Student: The target is an HTH cro/C1-type domain-containing protein from Lactococcus.

Target sequence: MTLTSERIRQSRKDKALTLQELAEMMKVNKSTIVKWENGTNVPRIQTIESLSQFLEVDKGYLLGTQNERRTMSLTEFVESIDENQLVYNYRHLSRENKVILKGITDLMLENQE

Starting nanobody: QVQLVESGGGSVQAGGSLRLSCAASGSTSGIFLMGWFRQAPGKEREGVAALSTGDGSTYYADSVKGRFTVSLDNAKNTVYLQMNSLKPEDTALYYCAALQRPRGSSGRRYRRSYWGQGTQVTVSA

The predicted pose of the binder on its target:
């Protein structure tokens, strides 16, 4: 067992993916995933890149060069601030304006393309 | 294709001020978001401030709101972070980041992230 094999397995489990599901996403046999996760085979760098994308963790985490699973992106930072501000604004709206906002957002979701 | 170069870091006593700069060069067309992250020793990298180049909207972490100001000089493709009322807990390596939709793309499917090398800020008690 290596750090990489343990982190692949844990990341798959955190995403609630079966071995078969990950194998289908990676376009490999289920046995290939098993061998990566038990340390029998070491995935090549190109394979680590694909795993990081499907498992939504950083390459460095899988390779053991960093401890954090994922570095916050600029998009994620901005989205978190926007969402927090929206929640704050909603909480401070009048009862009538809360009803209006809910109606408007429902219509927007229904009609967006 | 985009290079980000931070400057303005240094050492200062608590209560002091510093101004960080991040100059973007290279193929900068399509940059729509720029911002600052920081990482203290033994801690995870965290977002500090960001600015949308389109509408000028600004975004701040709660820990810096009211003390830090992010701004943009479009002519120089340079984003600034004015840091006032600095505290020892602001000590960190500060990174500039930018997000780009490359020219000629649909925009929504192609985004490129760029990071600077970081500039150290040290605030002593």
């Amino acid at each position: 067992m290596t750090l990489t094999s343990e982190r692949i397995r844990q990341s798959r489990k955190d995403k609630a993916l079966t071995l078969q599901e990950l194998a289908e996403m990676m376009k490999v046999n289920k046995s290939t995933i098993v061998k990566w996760e038990n340390g029998t085979n070491v995935p090549r760098i190109q394979t680590i890149e694909s795993l990081s994308q499907f498992l939504e963790v950083d390459k460095g985490y899988l390779l053991g060069t960093q401890n954090e699973r994922r570095t916050m992106s600029l998009t994620e930072f901005v989205e978190s601030i926007d969402e927090n501000q929206l929640v704050y604004n909603y909480r401070h709206l009048s009862r009538e304006n809360k009803v209006i906002l809910k109606g408007i957002t429902d219509l927007m979701l229904e009609n967006q393309e | 294709q985009v290079q980000l170069v931070e400057s303005g870091g240094g050492s200062v006593q608590a209560g002091g001020s510093l101004r960080l700069s991040c100059a973007a060069s290279g193929s900068t067309s399509g940059i729509f978001l720029m911002g600052w992250f920081r990482q203290a020793p033994g801690k995870e990298r965290e977002g500090v401030a960001a600015l949308s180049t389109g509408d000028g909207s600004t975004y701040y972490a709660d820990s810096v709101k009211g003390r830090f100001t992010v701004s943009l000089d479009n002519a120089k493709n340079t984003v600034y972070l004015q840091m006032n009322s600095l505290k020892p807990e602001d000590t960190a390596l500060y990174y500039c980041a930018a997000l780009q939709r490359p020219r000629g793309s649909s925009g929504r499917r192609y985004r490129r992230s760029y990071w600077g090398q970081g500039t150290q800020v040290t605030v002593s008690a």

Tutor: Every structure and binding outcome here is computed, not measured in an experiment.

Student: Numbering each chain sequentially, what does L33V do in the binder's CDR1?

Tutor: Leu33 rests against the target's Leu74 and Val78. The mutation is predicted to weaken binding, and no reliable pose emerges. Valine may be too short to reach this hydrophobic patch.

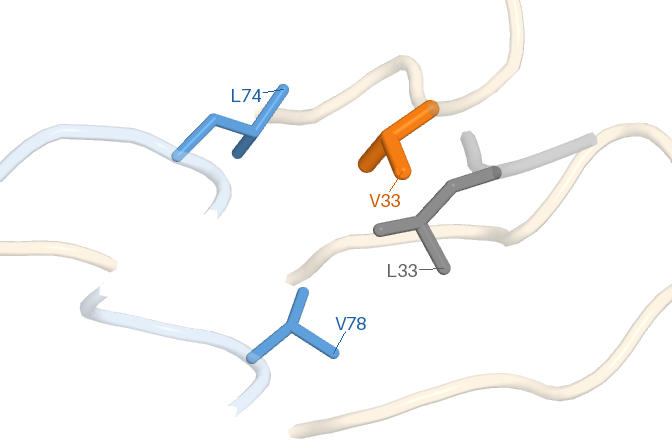
L33V beside the target's Leu74 and Val78, with the old side chain gray, the new one orange and target residues blue. The close-ups each come from a single predicted structure, whose polar contacts are dashed; the text counts only contacts that most of the models share.

Student: What about R111E in CDR3?

Tutor: Arg111 only grazes the target's Thr75. This design outperforms the start in silico and becomes the incumbent. Glu111 hydrogen-bonds to Thr75, probably a better partner for that hydroxyl, while the binder's Leu99 settles against the target's Leu74 and Thr75.

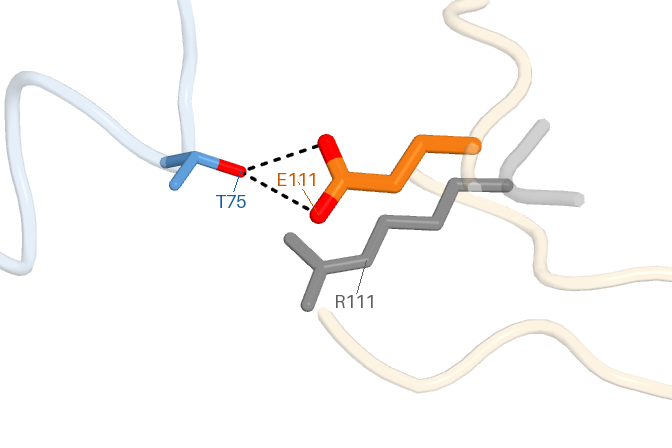
R111E with the target's Thr75.

Student: And T53V in CDR2 together with S105R in CDR3?

Tutor: Neither original residue has a lasting target contact. Predicted binding is essentially unchanged, so the incumbent stays. The replacements make no stable contact either, which may explain the indifference.

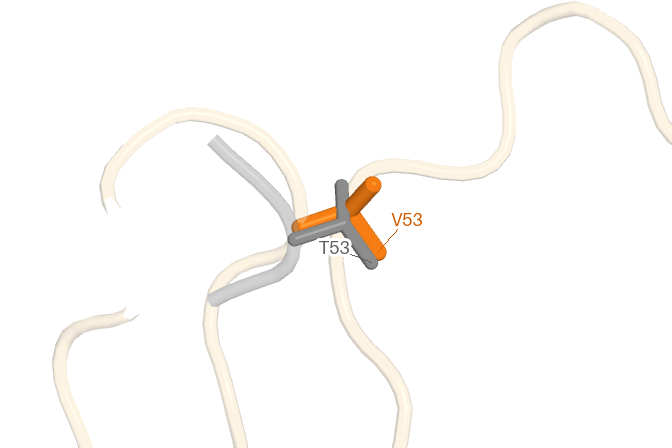
T53V, with no target residue near enough to draw.

Student: How does M34Y in CDR1 fare?

Tutor: Met34 just brushes the target's Leu74. The mutation is predicted to strengthen binding and is kept. Tyr34 also only brushes Leu74, so its own contacts don't explain the gain. Elsewhere, the binder's Ser105 and Arg108 gain hydrogen bonds to the target's Glu24 and Ala16 backbone, respectively, while Leu99 loses its packing. The effect may be indirect.

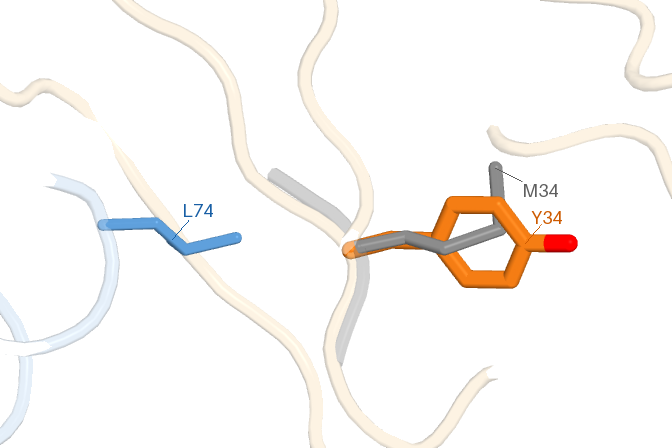
M34Y near the target's Leu74, with the old binder laid onto the new pose.

Student: What happens with Y110F in CDR3?

Tutor: Tyr110 lies against the target's Leu17, Glu21 and Met25. The design underperforms the incumbent in silico. Phe110 holds no steady contact, and the recently gained bonds from the binder's Ser105 and Arg108 disappear. Perhaps this ring seats poorly at a partly polar site without its hydroxyl.

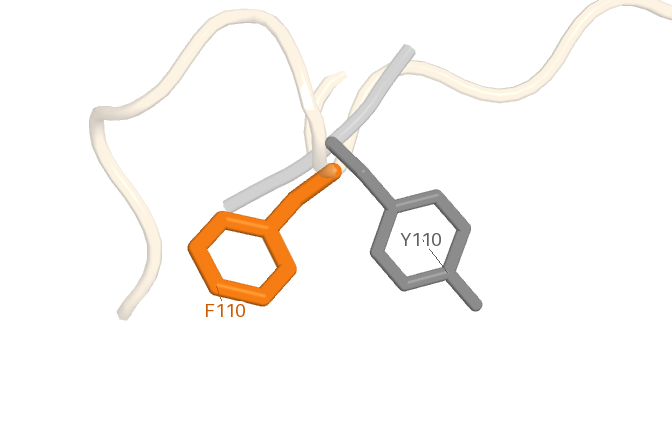
Y110F, with the old binder laid onto the new pose and no target residue close enough to show.

Student: Suppose we combine P102W and R112A in CDR3?

Tutor: Pro102 has no stable contact, while Arg112 leans on the target's Met25 and Phe54. The pair is predicted to strengthen binding, giving a new incumbent. Trp102 now covers Met25 and Phe54, and Ala112 still touches Phe54. The binder's Gln1 reaches the target's Ser50 and Phe54, though Glu111 and Ser113 lose hydrogen bonds. Alanine plausibly makes room for a broad ring on a hydrophobic surface, but neither mutation can be credited alone.

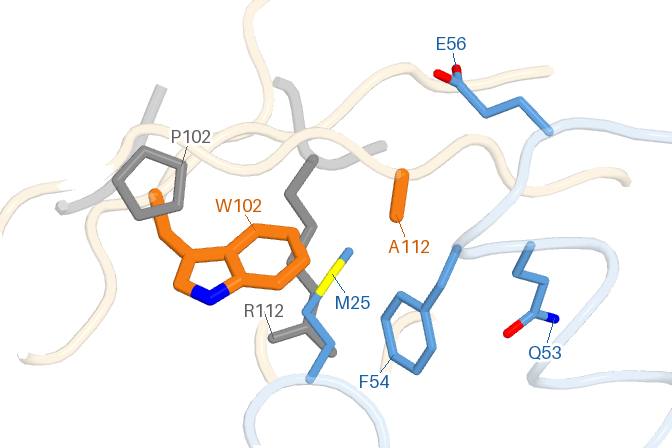
P102W and R112A with the target's Met25, Gln53, Phe54 and Glu56.

Student: How about L99F with G104T, also in CDR3?

Tutor: In the incumbent, Leu99 again contacts the target's Leu74 and Thr75, and Gly104 skims its Glu24. This design underperforms badly in silico, with no trustworthy pose. The ring could crowd the interface, or threonine could restrict the loop; the two can't be separated.

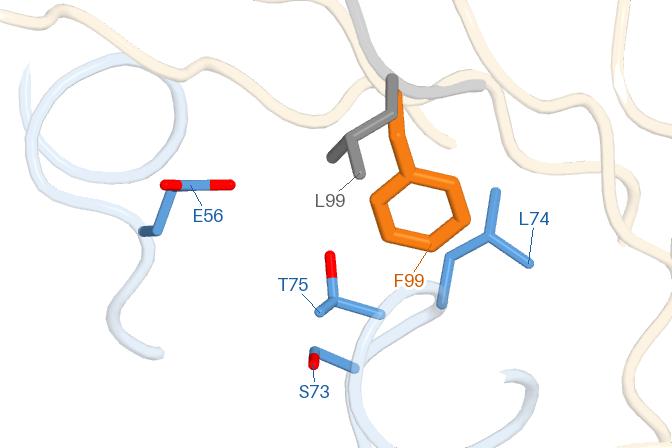
L99F laid onto the earlier design's pose, with the target's Glu56, Ser73, Leu74 and Thr75.

Student: What does Y110L do?

Tutor: Besides packing against the target's Leu17, Glu21 and Met25, Tyr110 now hydrogen-bonds to its Glu24. The design performs about level in silico and is not adopted. Leu110 retains only Met25, and the binder's Arg108 loses contacts. However, its Arg45 gains a salt bridge to the target's Asp58, and its Ser106 a hydrogen bond to Glu21. These may compensate, so the hydroxyl is not indispensable.

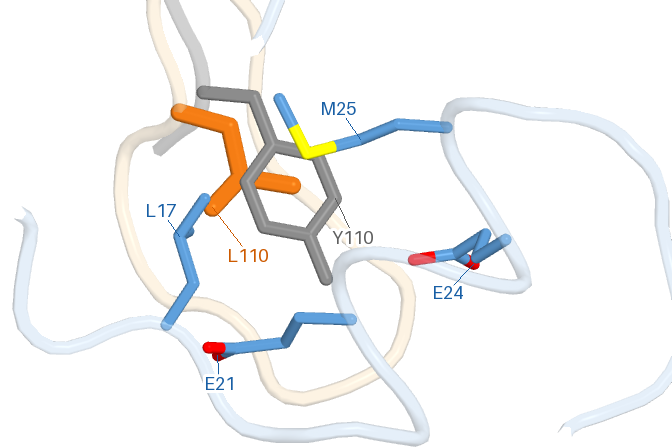
Y110L with the target's Leu17, Glu21, Glu24 and Met25.

Student: And Y110E?

Tutor: It replaces the same tyrosine on that partly hydrophobic, partly acidic patch. The mutation is predicted to weaken binding sharply. The pose shifts, Glu110 finds no steady partner, and the binder's Trp102 leaves the target's Met25. Repulsion from the target's Glu21 and Glu24 is a likely cause.

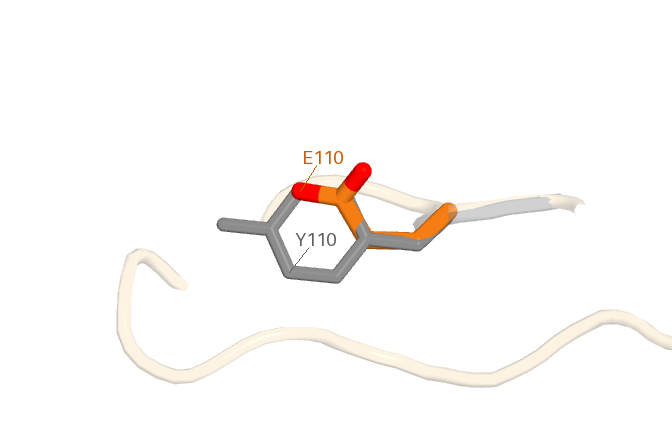
Y110E, with the old binder laid onto the new pose and no target residue within drawing range.

Student: What about Y59E in CDR2?

Tutor: Tyr59 sits against the target's Val78 and Ile81. In silico, the design underperforms by a wide margin and yields no dependable pose. A carboxylate probably makes a poor substitute for a ring on those nonpolar side chains, especially near the target's Asp82.

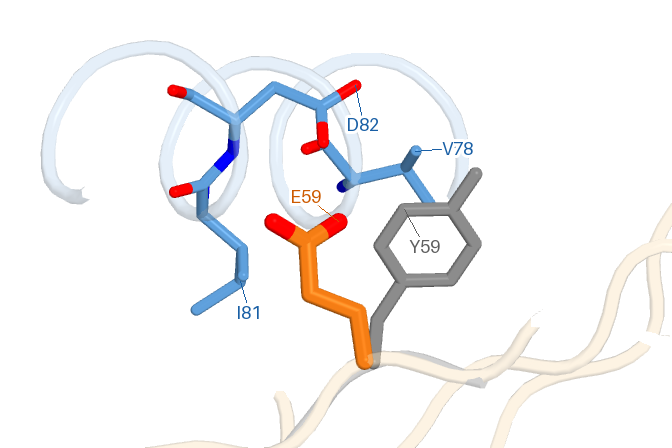
Y59E laid onto the earlier design's pose, with the target's Val78, Ile81 and Asp82.

Student: And Y59I combined with G35M in CDR1?

Tutor: Tyr59 has those same partners, and Gly35 lightly touches the target's Leu74. Together the mutations are predicted to weaken binding greatly, leaving the pose uncertain. Isoleucine may lack the ring's reach, or methionine may not fit where glycine did.

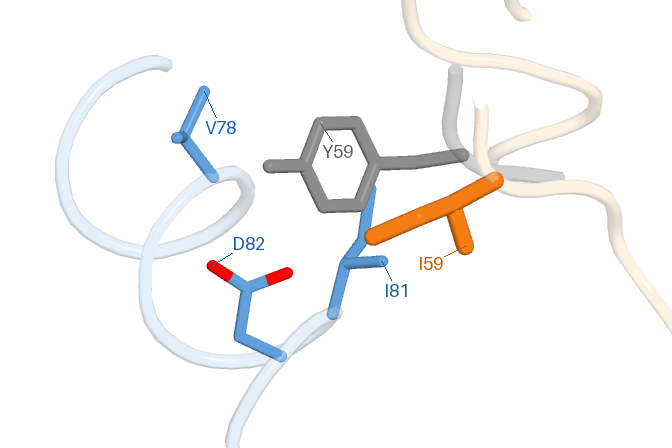
Y59I with the target's Val78, Ile81 and Asp82.

Student: What comes of A112Q?

Tutor: Ala112 nestles against the target's Phe54. The design falls far short of the incumbent in silico. Gln112 still touches Phe54, but the binder's Trp102 and Gln1 lose hold of it, suggesting that the longer side chain displaces its neighbours.

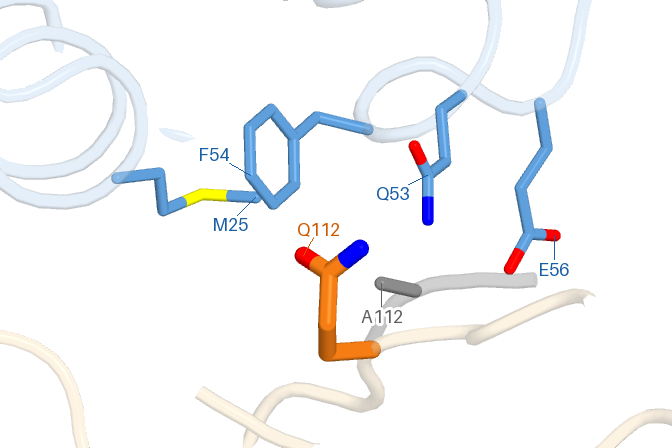
A112Q with the target's Met25, Gln53, Phe54 and Glu56.

Student: And the shorter amide, A112N?

Tutor: Starting from the same alanine contact with Phe54, this is predicted to weaken binding substantially. Asn112 touches the target's ring, but the binder's Trp102 again loses it, and Arg108 loses contacts too. New hydrogen bonds from the binder's Ser106 and Ser113 apparently can't compensate. Even asparagine may be too large.

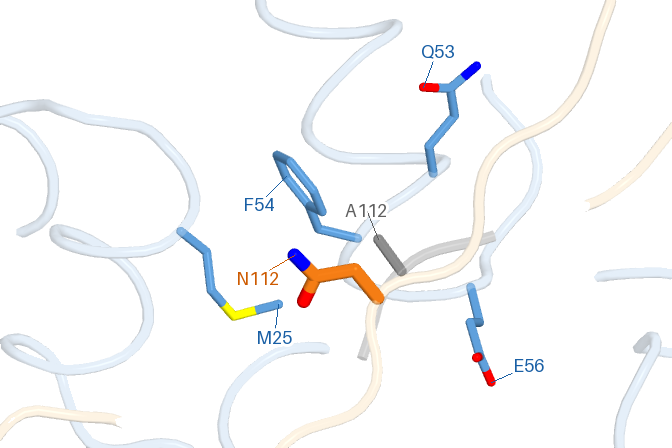
A112N with the target's Met25, Gln53, Phe54 and Glu56.

Student: How does Y114W in CDR3 do?

Tutor: Tyr114 rests on the target's Gln53. The design underperforms heavily in silico. Trp114 touches both Gln53 and Phe54, while the binder's Tyr110 loses its bond to the target's Glu24. These contacts hardly explain so large a drop, though the bigger ring might disturb the loop.

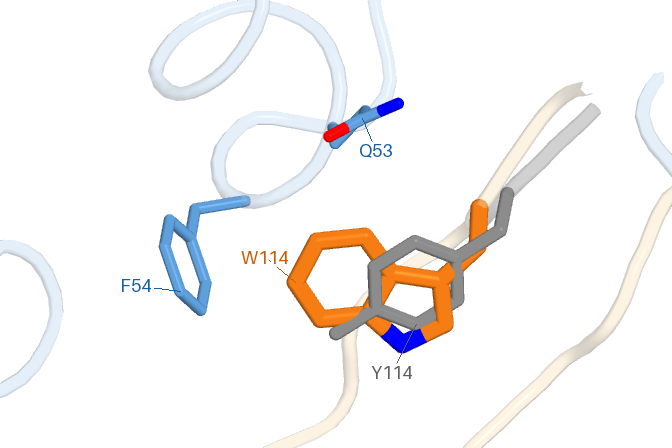
Y114W with the target's Gln53 and Phe54.

Student: What about L99Q paired with S105R?

Tutor: Leu99 contacts the target's Leu74 and Thr75, and Ser105 hydrogen-bonds to its Glu24. This design outperforms the incumbent in silico and replaces it. Gln99 keeps Leu74 and hydrogen-bonds to the target's Glu56, while Arg105 forms a salt bridge with Glu24. The binder's Glu111 and Ser113 regain their bonds to Thr75 and Glu56, and Tyr110 switches its bond from Glu24 to Glu21. Both replacements seem suited to acidic partners, but the credit can't be divided: the earlier design containing S105R had a different background.

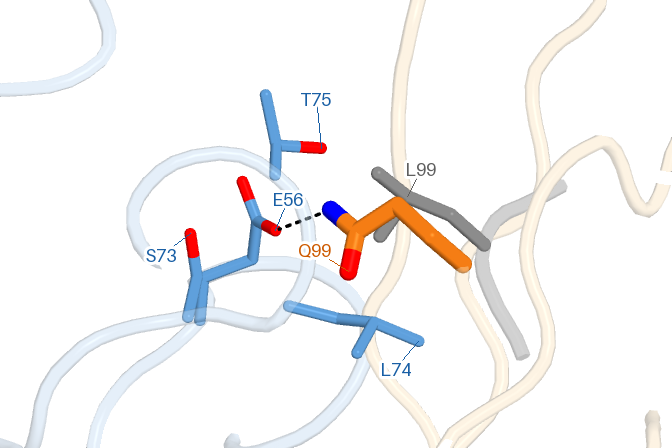
L99Q with the target's Glu56, Ser73, Leu74 and Thr75.

Student: And A112M?

Tutor: Ala112 still sits on the target's Phe54. Methionine is predicted to weaken binding markedly. It touches Gln53 and Phe54, but the binder's Ser113 loses its backbone hydrogen bond with Gln53. Since a nonpolar replacement fares poorly like the amides, size seems the likelier problem.

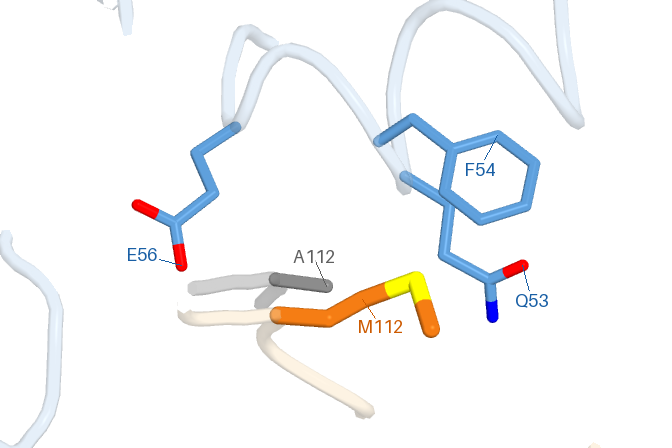
A112M with the target's Gln53, Phe54 and Glu56.

Student: Which design is best overall?

Tutor: The one carrying M34Y, L99Q, P102W, S105R, R111E and R112A. It far outperforms the start in silico, with a confidently modelled interface.

Final sequence: QVQLVESGGGSVQAGGSLRLSCAASGSTSGIFLYGWFRQAPGKEREGVAALSTGDGSTYYADSVKGRFTVSLDNAKNTVYLQMNSLKPEDTALYYCAAQQRWRGRSGRRYEASYWGQGTQVTVSA

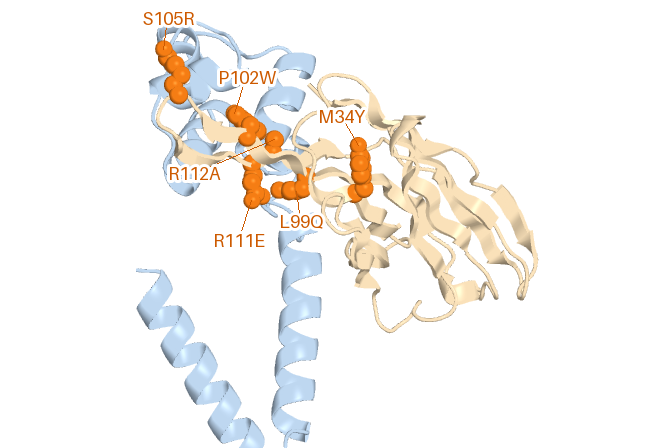
The final complex, with the target pale blue, the binder pale orange and side chains that differ from the start as orange spheres.

Student: So what does this target want from a binder?

Tutor: The predictions favor hydrophobic cover for the target's helix bearing Leu74, Phe77, Val78 and Ile81, supplied by the binder's Leu33, Phe37, Ala50 and Tyr59. On the target's Met25 and Phe54, they favor a large aromatic at binder position 102 paired with tiny Ala112. Nearby, Tyr110 suits a mixed surface, although leucine is tolerated.

They also favor hydrogen-bond donors and positive charges facing the target's acids: the binder's Arg105 at Glu24, Arg108 at Glu21, and Gln99 and Ser113 at Glu56. The binder's Glu111 pairs with Thr75, despite lying near Glu56, and Tyr34 seems to help indirectly.

They disfavor shortening the binder's Leu33, enlarging Ala112 or Tyr114, placing glutamate at 59 or 110, and swapping Tyr110 for phenylalanine. Touching more of the target seems no help if it disturbs the contacts around it.